# Tuning a nanobody against human galectin-12

The starting design is a nanobody modelled against the strands and loops of human galectin-12, with all three of its binding loops (CDR1, CDR2 and CDR3) in contact.

Target sequence: MSQPSGGRAPGTRIYSWSCPTVMSPGEKLDPIPDSFILQPPVFHPVVPYVTTIFGGLHAGKMVMLQGVVPLDAHRFQVDFQCGCSLCPRPDIAFHFNPRFHTTKPHVICNTLHGGRWQREARWPHLALRRGSSFLILFLFGNEEVKVSVNGQHFLHFRYRLPLSHVDTLGIFGDILVEAVGFLNINPFVEGSREYPAGHPFLLMSPRLEVPCSHALPQGLSPGQVIIVRGLVLQEPKHFTVSLRDQAAHAPVTLRASFADRTLAWISRWGQKKLISAPFLFYPQRFFEVLLLFQEGGLKLALNGQGLGATSMNQQALEQLRELRISGSVQLYCVHS

Starting binder: QVQLQESGGGLVQPGGSLRLSCAASGFTFSEYSMYWVRQAPEKGLEWVSDIYSSGSDTYYKDSVKGRFTVSRDNAKNTLYLQMNSLKPEDAAQYYCARDSYEYPSGTKWFDPRGQGTQVTVSS

In silico complex, binder last:
Amino acid sequence: MSQPSGGRAPGTRIYSWSCPTVMSPGEKLDPIPDSFILQPPVFHPVVPYVTTIFGGLHAGKMVMLQGVVPLDAHRFQVDFQCGCSLCPRPDIAFHFNPRFHTTKPHVICNTLHGGRWQREARWPHLALRRGSSFLILFLFGNEEVKVSVNGQHFLHFRYRLPLSHVDTLGIFGDILVEAVGFLNINPFVEGSREYPAGHPFLLMSPRLEVPCSHALPQGLSPGQVIIVRGLVLQEPKHFTVSLRDQAAHAPVTLRASFADRTLAWISRWGQKKLISAPFLFYPQRFFEVLLLFQEGGLKLALNGQGLGATSMNQQALEQLRELRISGSVQLYCVHS
Amino acid sequence: QVQLQESGGGLVQPGGSLRLSCAASGFTFSEYSMYWVRQAPEKGLEWVSDIYSSGSDTYYKDSVKGRFTVSRDNAKNTLYLQMNSLKPEDAAQYYCARDSYEYPSGTKWFDPRGQGTQVTVSS
């Protein structure tokens, strides 16, 4: 089934000027800390598009933009803003403005502070042309944002306004947007402010069914990270992430149970070990589970925060052959 | 208030030269890219050239490349366009414009504020 222009991602409705911060009256959930809020991707938004960045920006956040430059494009812009006001205009901490009116496409970057544009910065040699598809990734570090285009580093821009004041994304101009993603860096890689390998979000093809089985033909090695991104359903009961061997035994299972709001490791023999952490799964909210494989076991990160570990010997890790996700979720990404 | 005043136009023969000037005030000239655009009778605004805020980089429409040279003097808040080897198709009202840094829709990404200066090329 093709996605028509103007189509909406399942379970998500985002208006171009809306800043939804209030839970529905029918939802009886404890508030979660802002640092654990993970924003779902948006598919095929209509430009101009303005949306809240859930929890605002911090170092370690990433924004992904996938789309196409129209054949007659002059320019488009991506603005990282301090607020969503129309009048007066919000401060813009980082204005990213690709230009196509010349035979040598380039980018102009700037900051808008107090209604006044500051000193522009120019970045030549944009490897993006009218008619091209693109993947642009904005990686927010401690002192600067780095931008890649189609997997290659393109520019950096040192902050002139505090990153912590940025809470709004705006996209304007001559651009066809296929997807906007809101990501966190891998917390297990010490000191890493590098771009992630590969495509950070699944396109809506191939389709991910639940239960989802993902083959691990060579098992797992130290340093590998499994990534599971999805959306909790409306009335969830539980979901699991299981790692299974050739005999279909599950030596380790991560289980989220909504009735008692627990997250636990389940051993091959059914032993349950609770993970001492806030329960960060909510109906209709986006989640990210990272499992890092290391000598002696697995480490868990949830919504960008390292939470716990479980022991498992190296030989058992190498005998795993299947990752299986089941239960009350919809999946957007399963990567190994 | 942003003010831009163009001068230096006139009547020239084909192959002749003119030097246009644009005096700027009401903003920090050295912080903005600047544009030359032109409008022939019954036509829309057409981009001709632009220059980066420092003056270090210049861009030209293909039809004027090699014939026109854009420059700026940031100490005098003045933008220039040297036009050599003028052709009848270069005849137009010429405007300077400041970069708007706004999302574009057609020709609105220019911010012309002046009356322009007429360039006429006739044999």

Numbering runs sequentially along each chain and follows no antibody scheme. The binder's Ser33, Ser53 and Tyr101 hydrogen-bond to the target's Glu120. Binder Asp57, Asp99 and Glu102 form salt bridges with target arginines, and framework Trp47 rests against target His101 and Thr102.

All structures and changes in binding are computed predictions, unconfirmed by experiment.

## Round 1

Q: Binder Ser53 hydrogen-bonds to target Glu120, and binder Asp57 pairs with target Arg122. What follows from swapping serine 53 to histidine and aspartate 57 to glutamine?

A: The pair is predicted to be harmful and is dropped. His53 and Gln57 bond to the target's backbone, but the salt bridge disappears and neighboring binder residues lose contacts with Glu120. Either loss could be responsible.

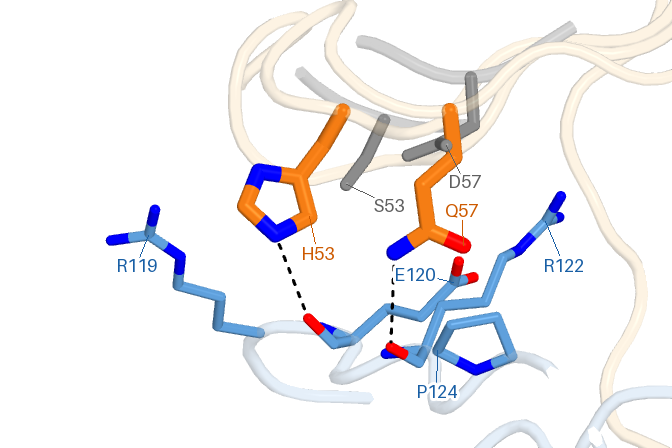
Serine 53 to histidine and aspartate 57 to glutamine, with old side chains gray, new ones orange, and target Arg119, Glu120, Arg122 and Pro124 blue. These views use one predicted model apiece and draw its polar contacts as dashes; some don't hold up in repeat predictions, and the text doesn't count them.

## Round 2

Q: In CDR3, Pro104 leans on target Arg75, while the next two residues make no lasting contact. What about proline 104 to tyrosine, serine 105 to glycine and glycine 106 to serine?

A: This variant is expected to be a stronger binder and becomes the best design so far. Tyr104 only grazes target Leu86, and the other two still sit free, so contacts do not explain the gain.

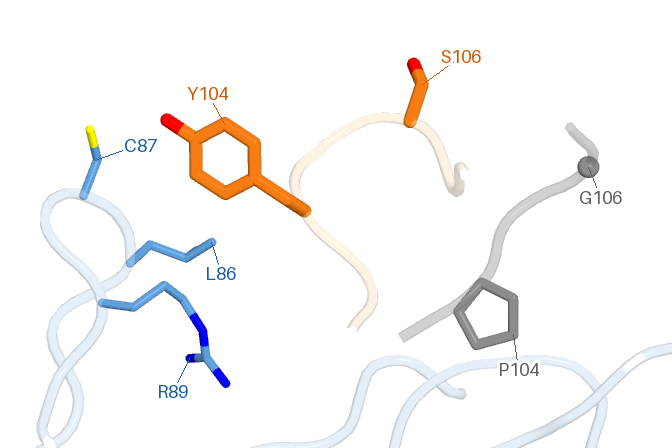
Proline 104 to tyrosine and glycine 106 to serine near target Leu86, Cys87 and Arg89, with the old binder overlaid on the new pose.

## Round 3

Q: Neither Ser106 nor Lys108 holds onto the target. Does swapping serine 106 to glycine and lysine 108 to asparagine matter?

A: Together they are predicted to destabilize the complex, and are discarded. Neither new residue engages the target, leaving the cause unclear.

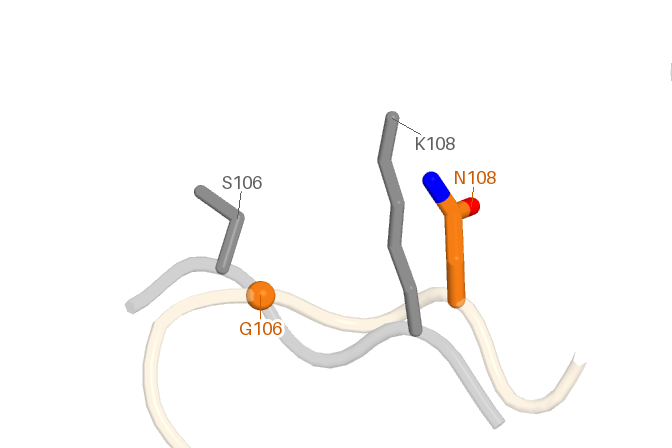
Serine 106 to glycine and lysine 108 to asparagine, with no target residue near enough to draw.

## Round 4

Q: Binder Ser53 bonds to target Glu120, while binder Tyr59 lies against target Thr102 and His106 and bonds to Arg122. How do serine 53 to tyrosine and tyrosine 59 to tryptophan fare?

A: The result is expected to be a much weaker binder and is set aside. Its placement is too uncertain to read contacts from, though the larger rings may crowd a closely fitted polar patch.

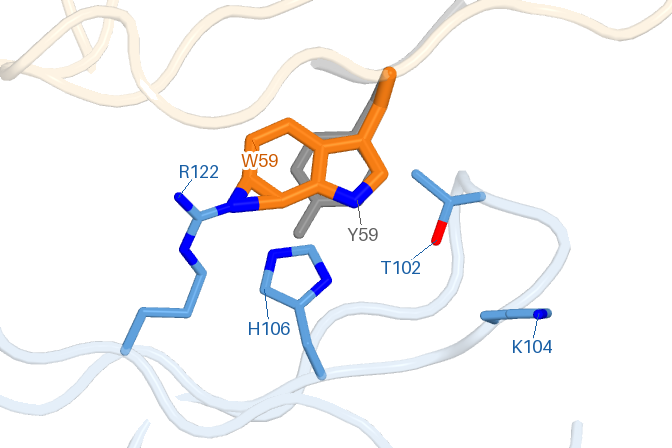
Tyrosine 59 to tryptophan beside target Thr102, Lys104, His106 and Arg122.

## Round 5

Q: Binder Phe110 has no regular partner on the target. What does phenylalanine 110 to tyrosine do?

A: The swap is predicted to be harmless, without benefit, and is not kept. Tyr110 gains a hydrogen bond to target His74, which may merely replace one with water.

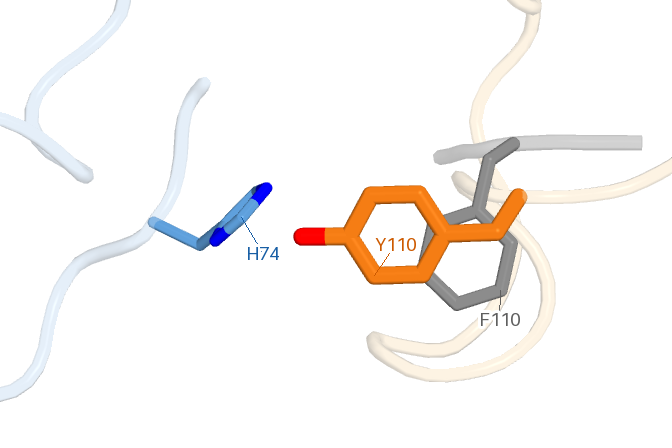
Phenylalanine 110 to tyrosine beside target His74.

## Round 6

Q: Ser30, in CDR1, makes no lasting target contact. What comes of serine 30 to aspartate?

A: It is predicted to be slightly helpful and is carried forward. Asp30 brushes target Arg119, and binder Glu31 gains a backbone-to-backbone hydrogen bond with target Glu120. Charge attraction may settle the loop.

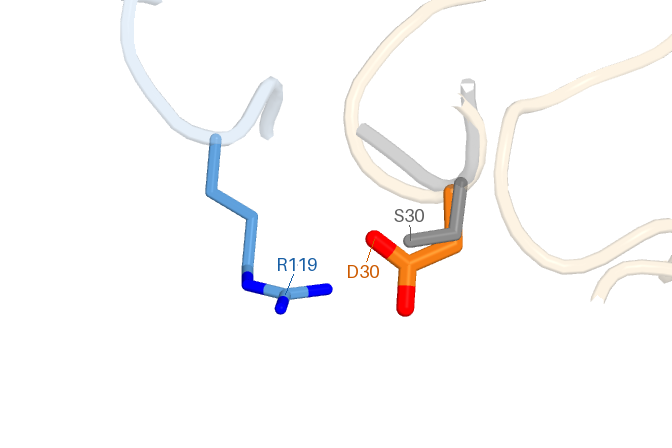
Serine 30 to aspartate beside target Arg119.

## Round 7

Q: Binder Thr28 hydrogen-bonds to target Arg116, while binder positions 105, 106, 108 and 112 lack steady partners. What happens with threonine 28 to glutamate, glycine 105 to proline, serine 106 to glycine, lysine 108 to glutamate and proline 112 to valine?

A: The set is predicted to stabilize the complex slightly, and all are kept. Glu28 only skims Arg116, the others stay unengaged, and binder Tyr104 leaves target Leu86. Added negative charge might suit this arginine-rich surface, but no single swap can take credit.

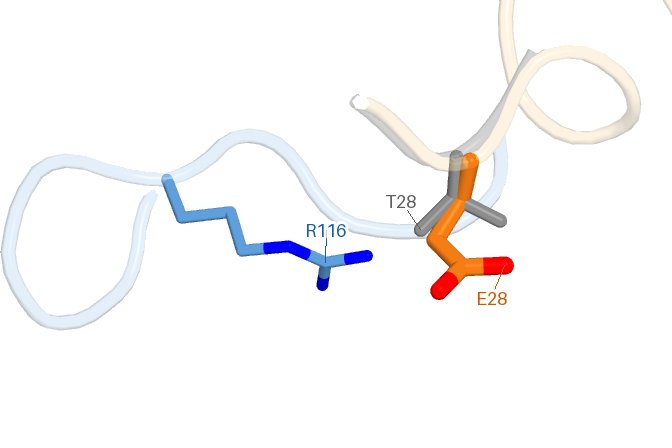
Threonine 28 to glutamate beside target Arg116.

## Round 8

Q: Binder Glu31 forms salt bridges with target Arg116 and Arg119; the binder's Glu28 skims Arg116, and its Glu108 sits free. What about glutamate 28 to threonine, glutamate 31 to aspartate and glutamate 108 to asparagine?

A: Predicted binding is about the same, so the best design so far stands. Thr28 makes no steady contact, Asp31 retains only the Arg119 bridge, and Asn108 meets target Ser5 and Gly6. Gains and losses may cancel.

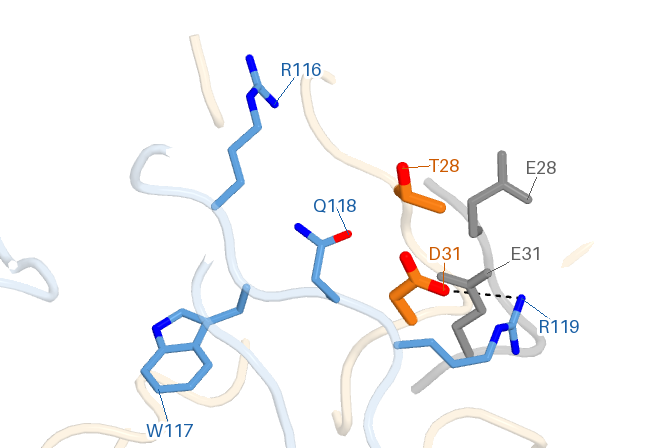
Glutamate 31 to aspartate and glutamate 28 to threonine near target Arg116, Trp117, Gln118 and Arg119.

## Round 9

Q: Binder Glu28 skims target Arg116, and the backbone of binder Ser100 bonds to target Trp117. How do glutamate 28 to threonine and serine 100 to threonine fare?

A: They are predicted to be harmless but no improvement, and neither stays. Thr28 sits free, while Thr100 keeps the backbone bond and adds a hydrogen bond to target Arg75, apparently to little net effect.

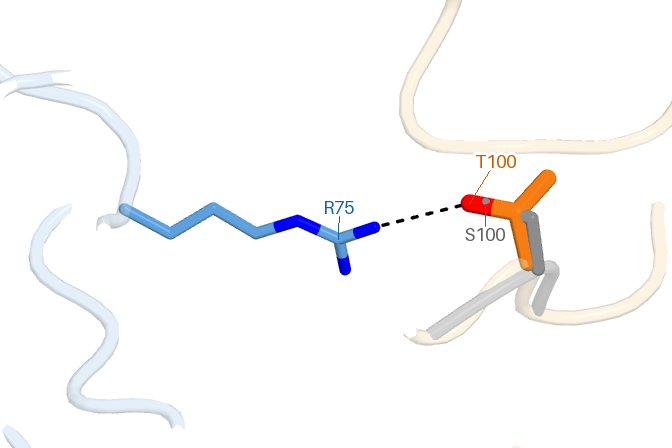
Serine 100 to threonine beside target Arg75.

## Round 10

Q: Binder Glu31 pairs with target Arg116 and Arg119, binder Tyr104 grazes target Arg89, and binder Glu108 sits free. What follows from glutamate 31 to aspartate, tyrosine 104 to phenylalanine and glutamate 108 to asparagine?

A: A stronger binder is expected, making this the best design so far. Asp31 lies against target Gln118 and Arg119 without salt bridges, Phe104 nestles against target Tyr15 and Phe172, and Asn108 is unengaged. Round 8 included the other two swaps without gain, which hints at the new aromatic packing without isolating it.

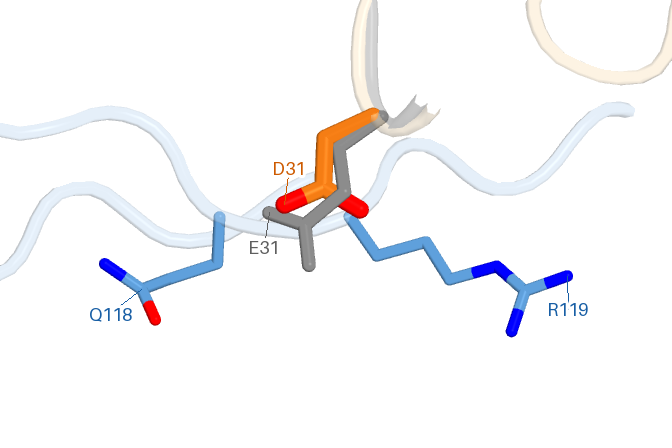
Glutamate 31 to aspartate beside target Gln118 and Arg119, with the old binder overlaid on the new pose.

## Round 11

Q: Binder Glu28 now sits free, binder Ser33 bonds to target Glu120, and binder Thr107 touches target Arg13 and Tyr15. What about glutamate 28 to threonine, serine 33 to threonine and threonine 107 to lysine?

A: The variant is expected to bind about equally well and is not adopted. Thr28 and Lys107 lack steady partners, while Thr33 preserves the Glu120 bonds, probably because it too is small and carries a hydroxyl.

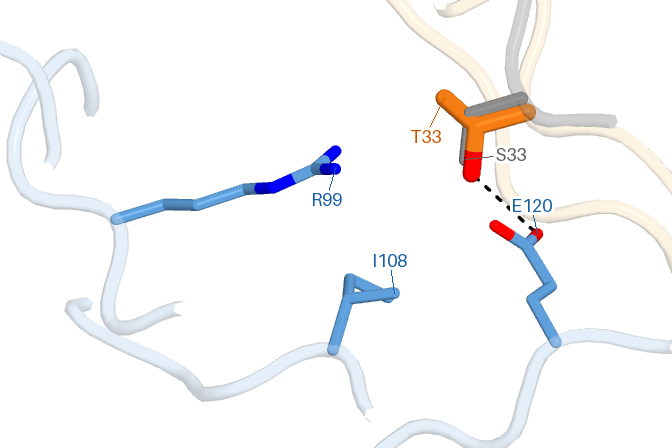
Serine 33 to threonine near target Arg99, Ile108 and Glu120.

## Round 12

Q: Binder Glu28 is unengaged, and binder Phe104 rests on target Tyr15 and Phe172. What do glutamate 28 to threonine and phenylalanine 104 to histidine do?

A: They are predicted to be harmful and are dropped. Neither new residue holds the target. Since Thr28 appeared in several neutral variants, the likelier cause is histidine, perhaps too polar for this aromatic patch.

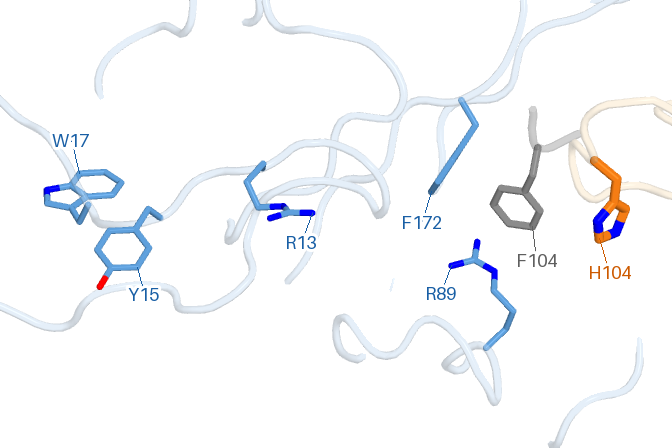
Phenylalanine 104 to histidine near target Arg13, Tyr15, Trp17, Arg89 and Phe172.

## Round 13

Q: Binder Trp109 lies against target Arg75 and His101. How does tryptophan 109 to tyrosine fare?

A: With some doubt, it is predicted to destabilize the complex, so tryptophan stays. Tyr109 touches target His74 and Arg75 and bonds to Asp174, but loses His101. The broader ring may span this site better.

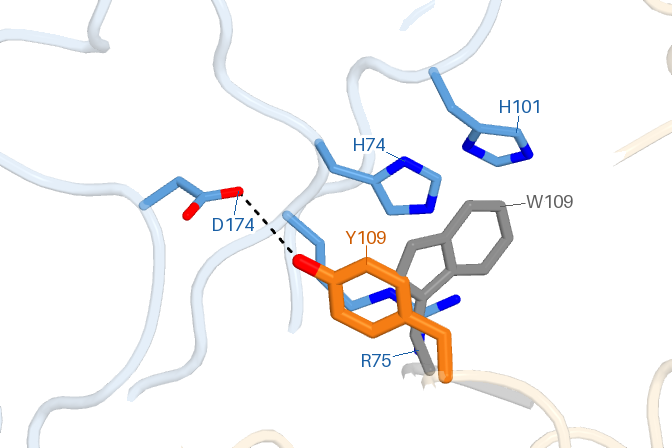
Tryptophan 109 to tyrosine among target His74, Arg75, His101 and Asp174.

## Round 14

Q: Binder Tyr59 contacts target Thr102, His106 and Arg122. Binder Tyr101 sits among target His95, Ile108 and Trp117 and bonds to Glu120. What comes of tyrosine 59 to glutamate and tyrosine 101 to threonine?

A: A far weaker binder is expected, and both swaps are discarded. The nanobody shifts: Glu59 forms a salt bridge with target Lys104, Thr101 loses Ile108 and Glu120, and binder Asp31 loses its contacts. Removing the rings probably costs more than the new charge pair repays, though their separate shares are unknown.

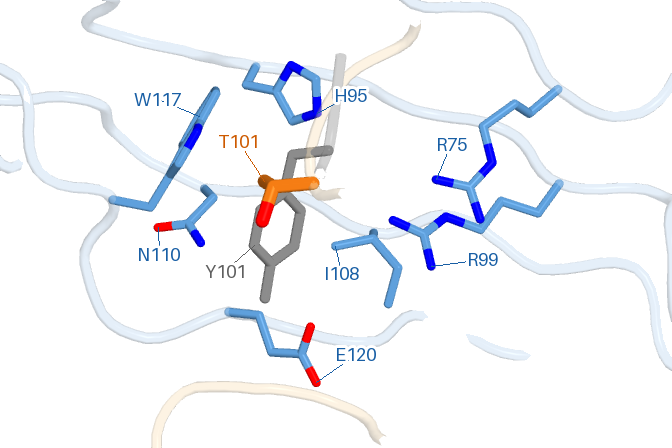
Tyrosine 101 to threonine amid target residues including His95, Ile108, Trp117 and Glu120.

## Round 15

Q: Binder Glu28 sits free, binder Phe104 touches target Tyr15 and Phe172, and binder Thr107 touches target Arg13 and Tyr15. What about glutamate 28 to threonine, phenylalanine 104 to tyrosine and threonine 107 to arginine?

A: The combination is predicted to be harmless, with no gain, and is not kept. Thr28, Tyr104 and Arg107 reach the target's Arg116, Leu86 and Thr12 respectively, the first only lightly. Binder Tyr103 picks up target Tyr15, possibly compensating for the lost packing.

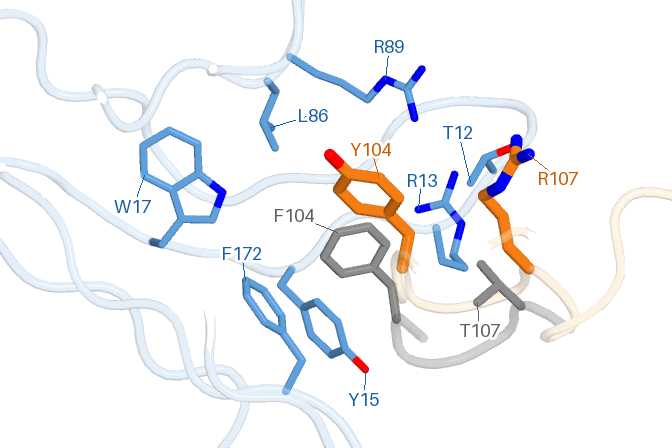
Phenylalanine 104 to tyrosine and threonine 107 to arginine near target residues including Thr12, Tyr15, Leu86 and Phe172.

## The resulting design

The best design overall comes from round 10 and builds on rounds 2, 6 and 7. Its interface is confidently modelled, and it is expected to be a far stronger binder than the start.

Final binder: QVQLQESGGGLVQPGGSLRLSCAASGFEFDDYSMYWVRQAPEKGLEWVSDIYSSGSDTYYKDSVKGRFTVSRDNAKNTLYLQMNSLKPEDAAQYYCARDSYEYFPGTNWFDVRGQGTQVTVSS

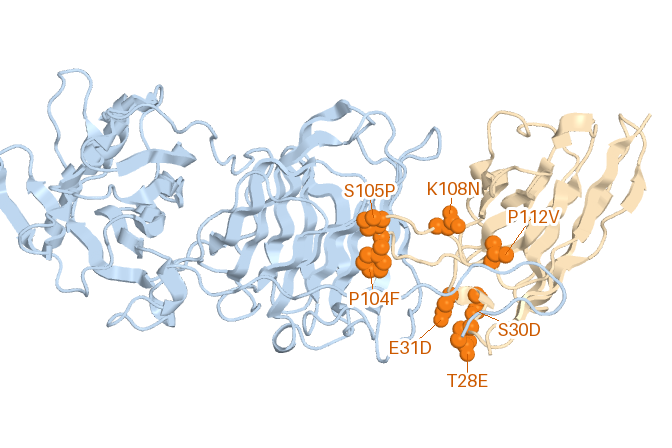
The final complex, with the target pale blue, the binder pale orange and side chains that differ from the start as orange spheres.

## What this target wants

The predictions favor keeping the core: small hydroxyl side chains at binder positions 33 and 53 for target Glu120, aspartate at 57 for target Arg122, tyrosines at 59 and 101, and probably tryptophan at 109. Much of this evidence comes from combined swaps. Binder Asp99 and Glu102 also pair with target arginines, but were never varied.

Around that core, the predictions lean toward aspartate at binder position 30, near target Arg119, and phenylalanine at 104, near target Tyr15 and Phe172, although tyrosine there does comparably alongside other swaps.

They disfavor enlarging binder positions 53 and 59 together, removing both rings at 59 and 101, and probably histidine at 104. An extra hydrogen bond alone is no assurance of better predicted binding.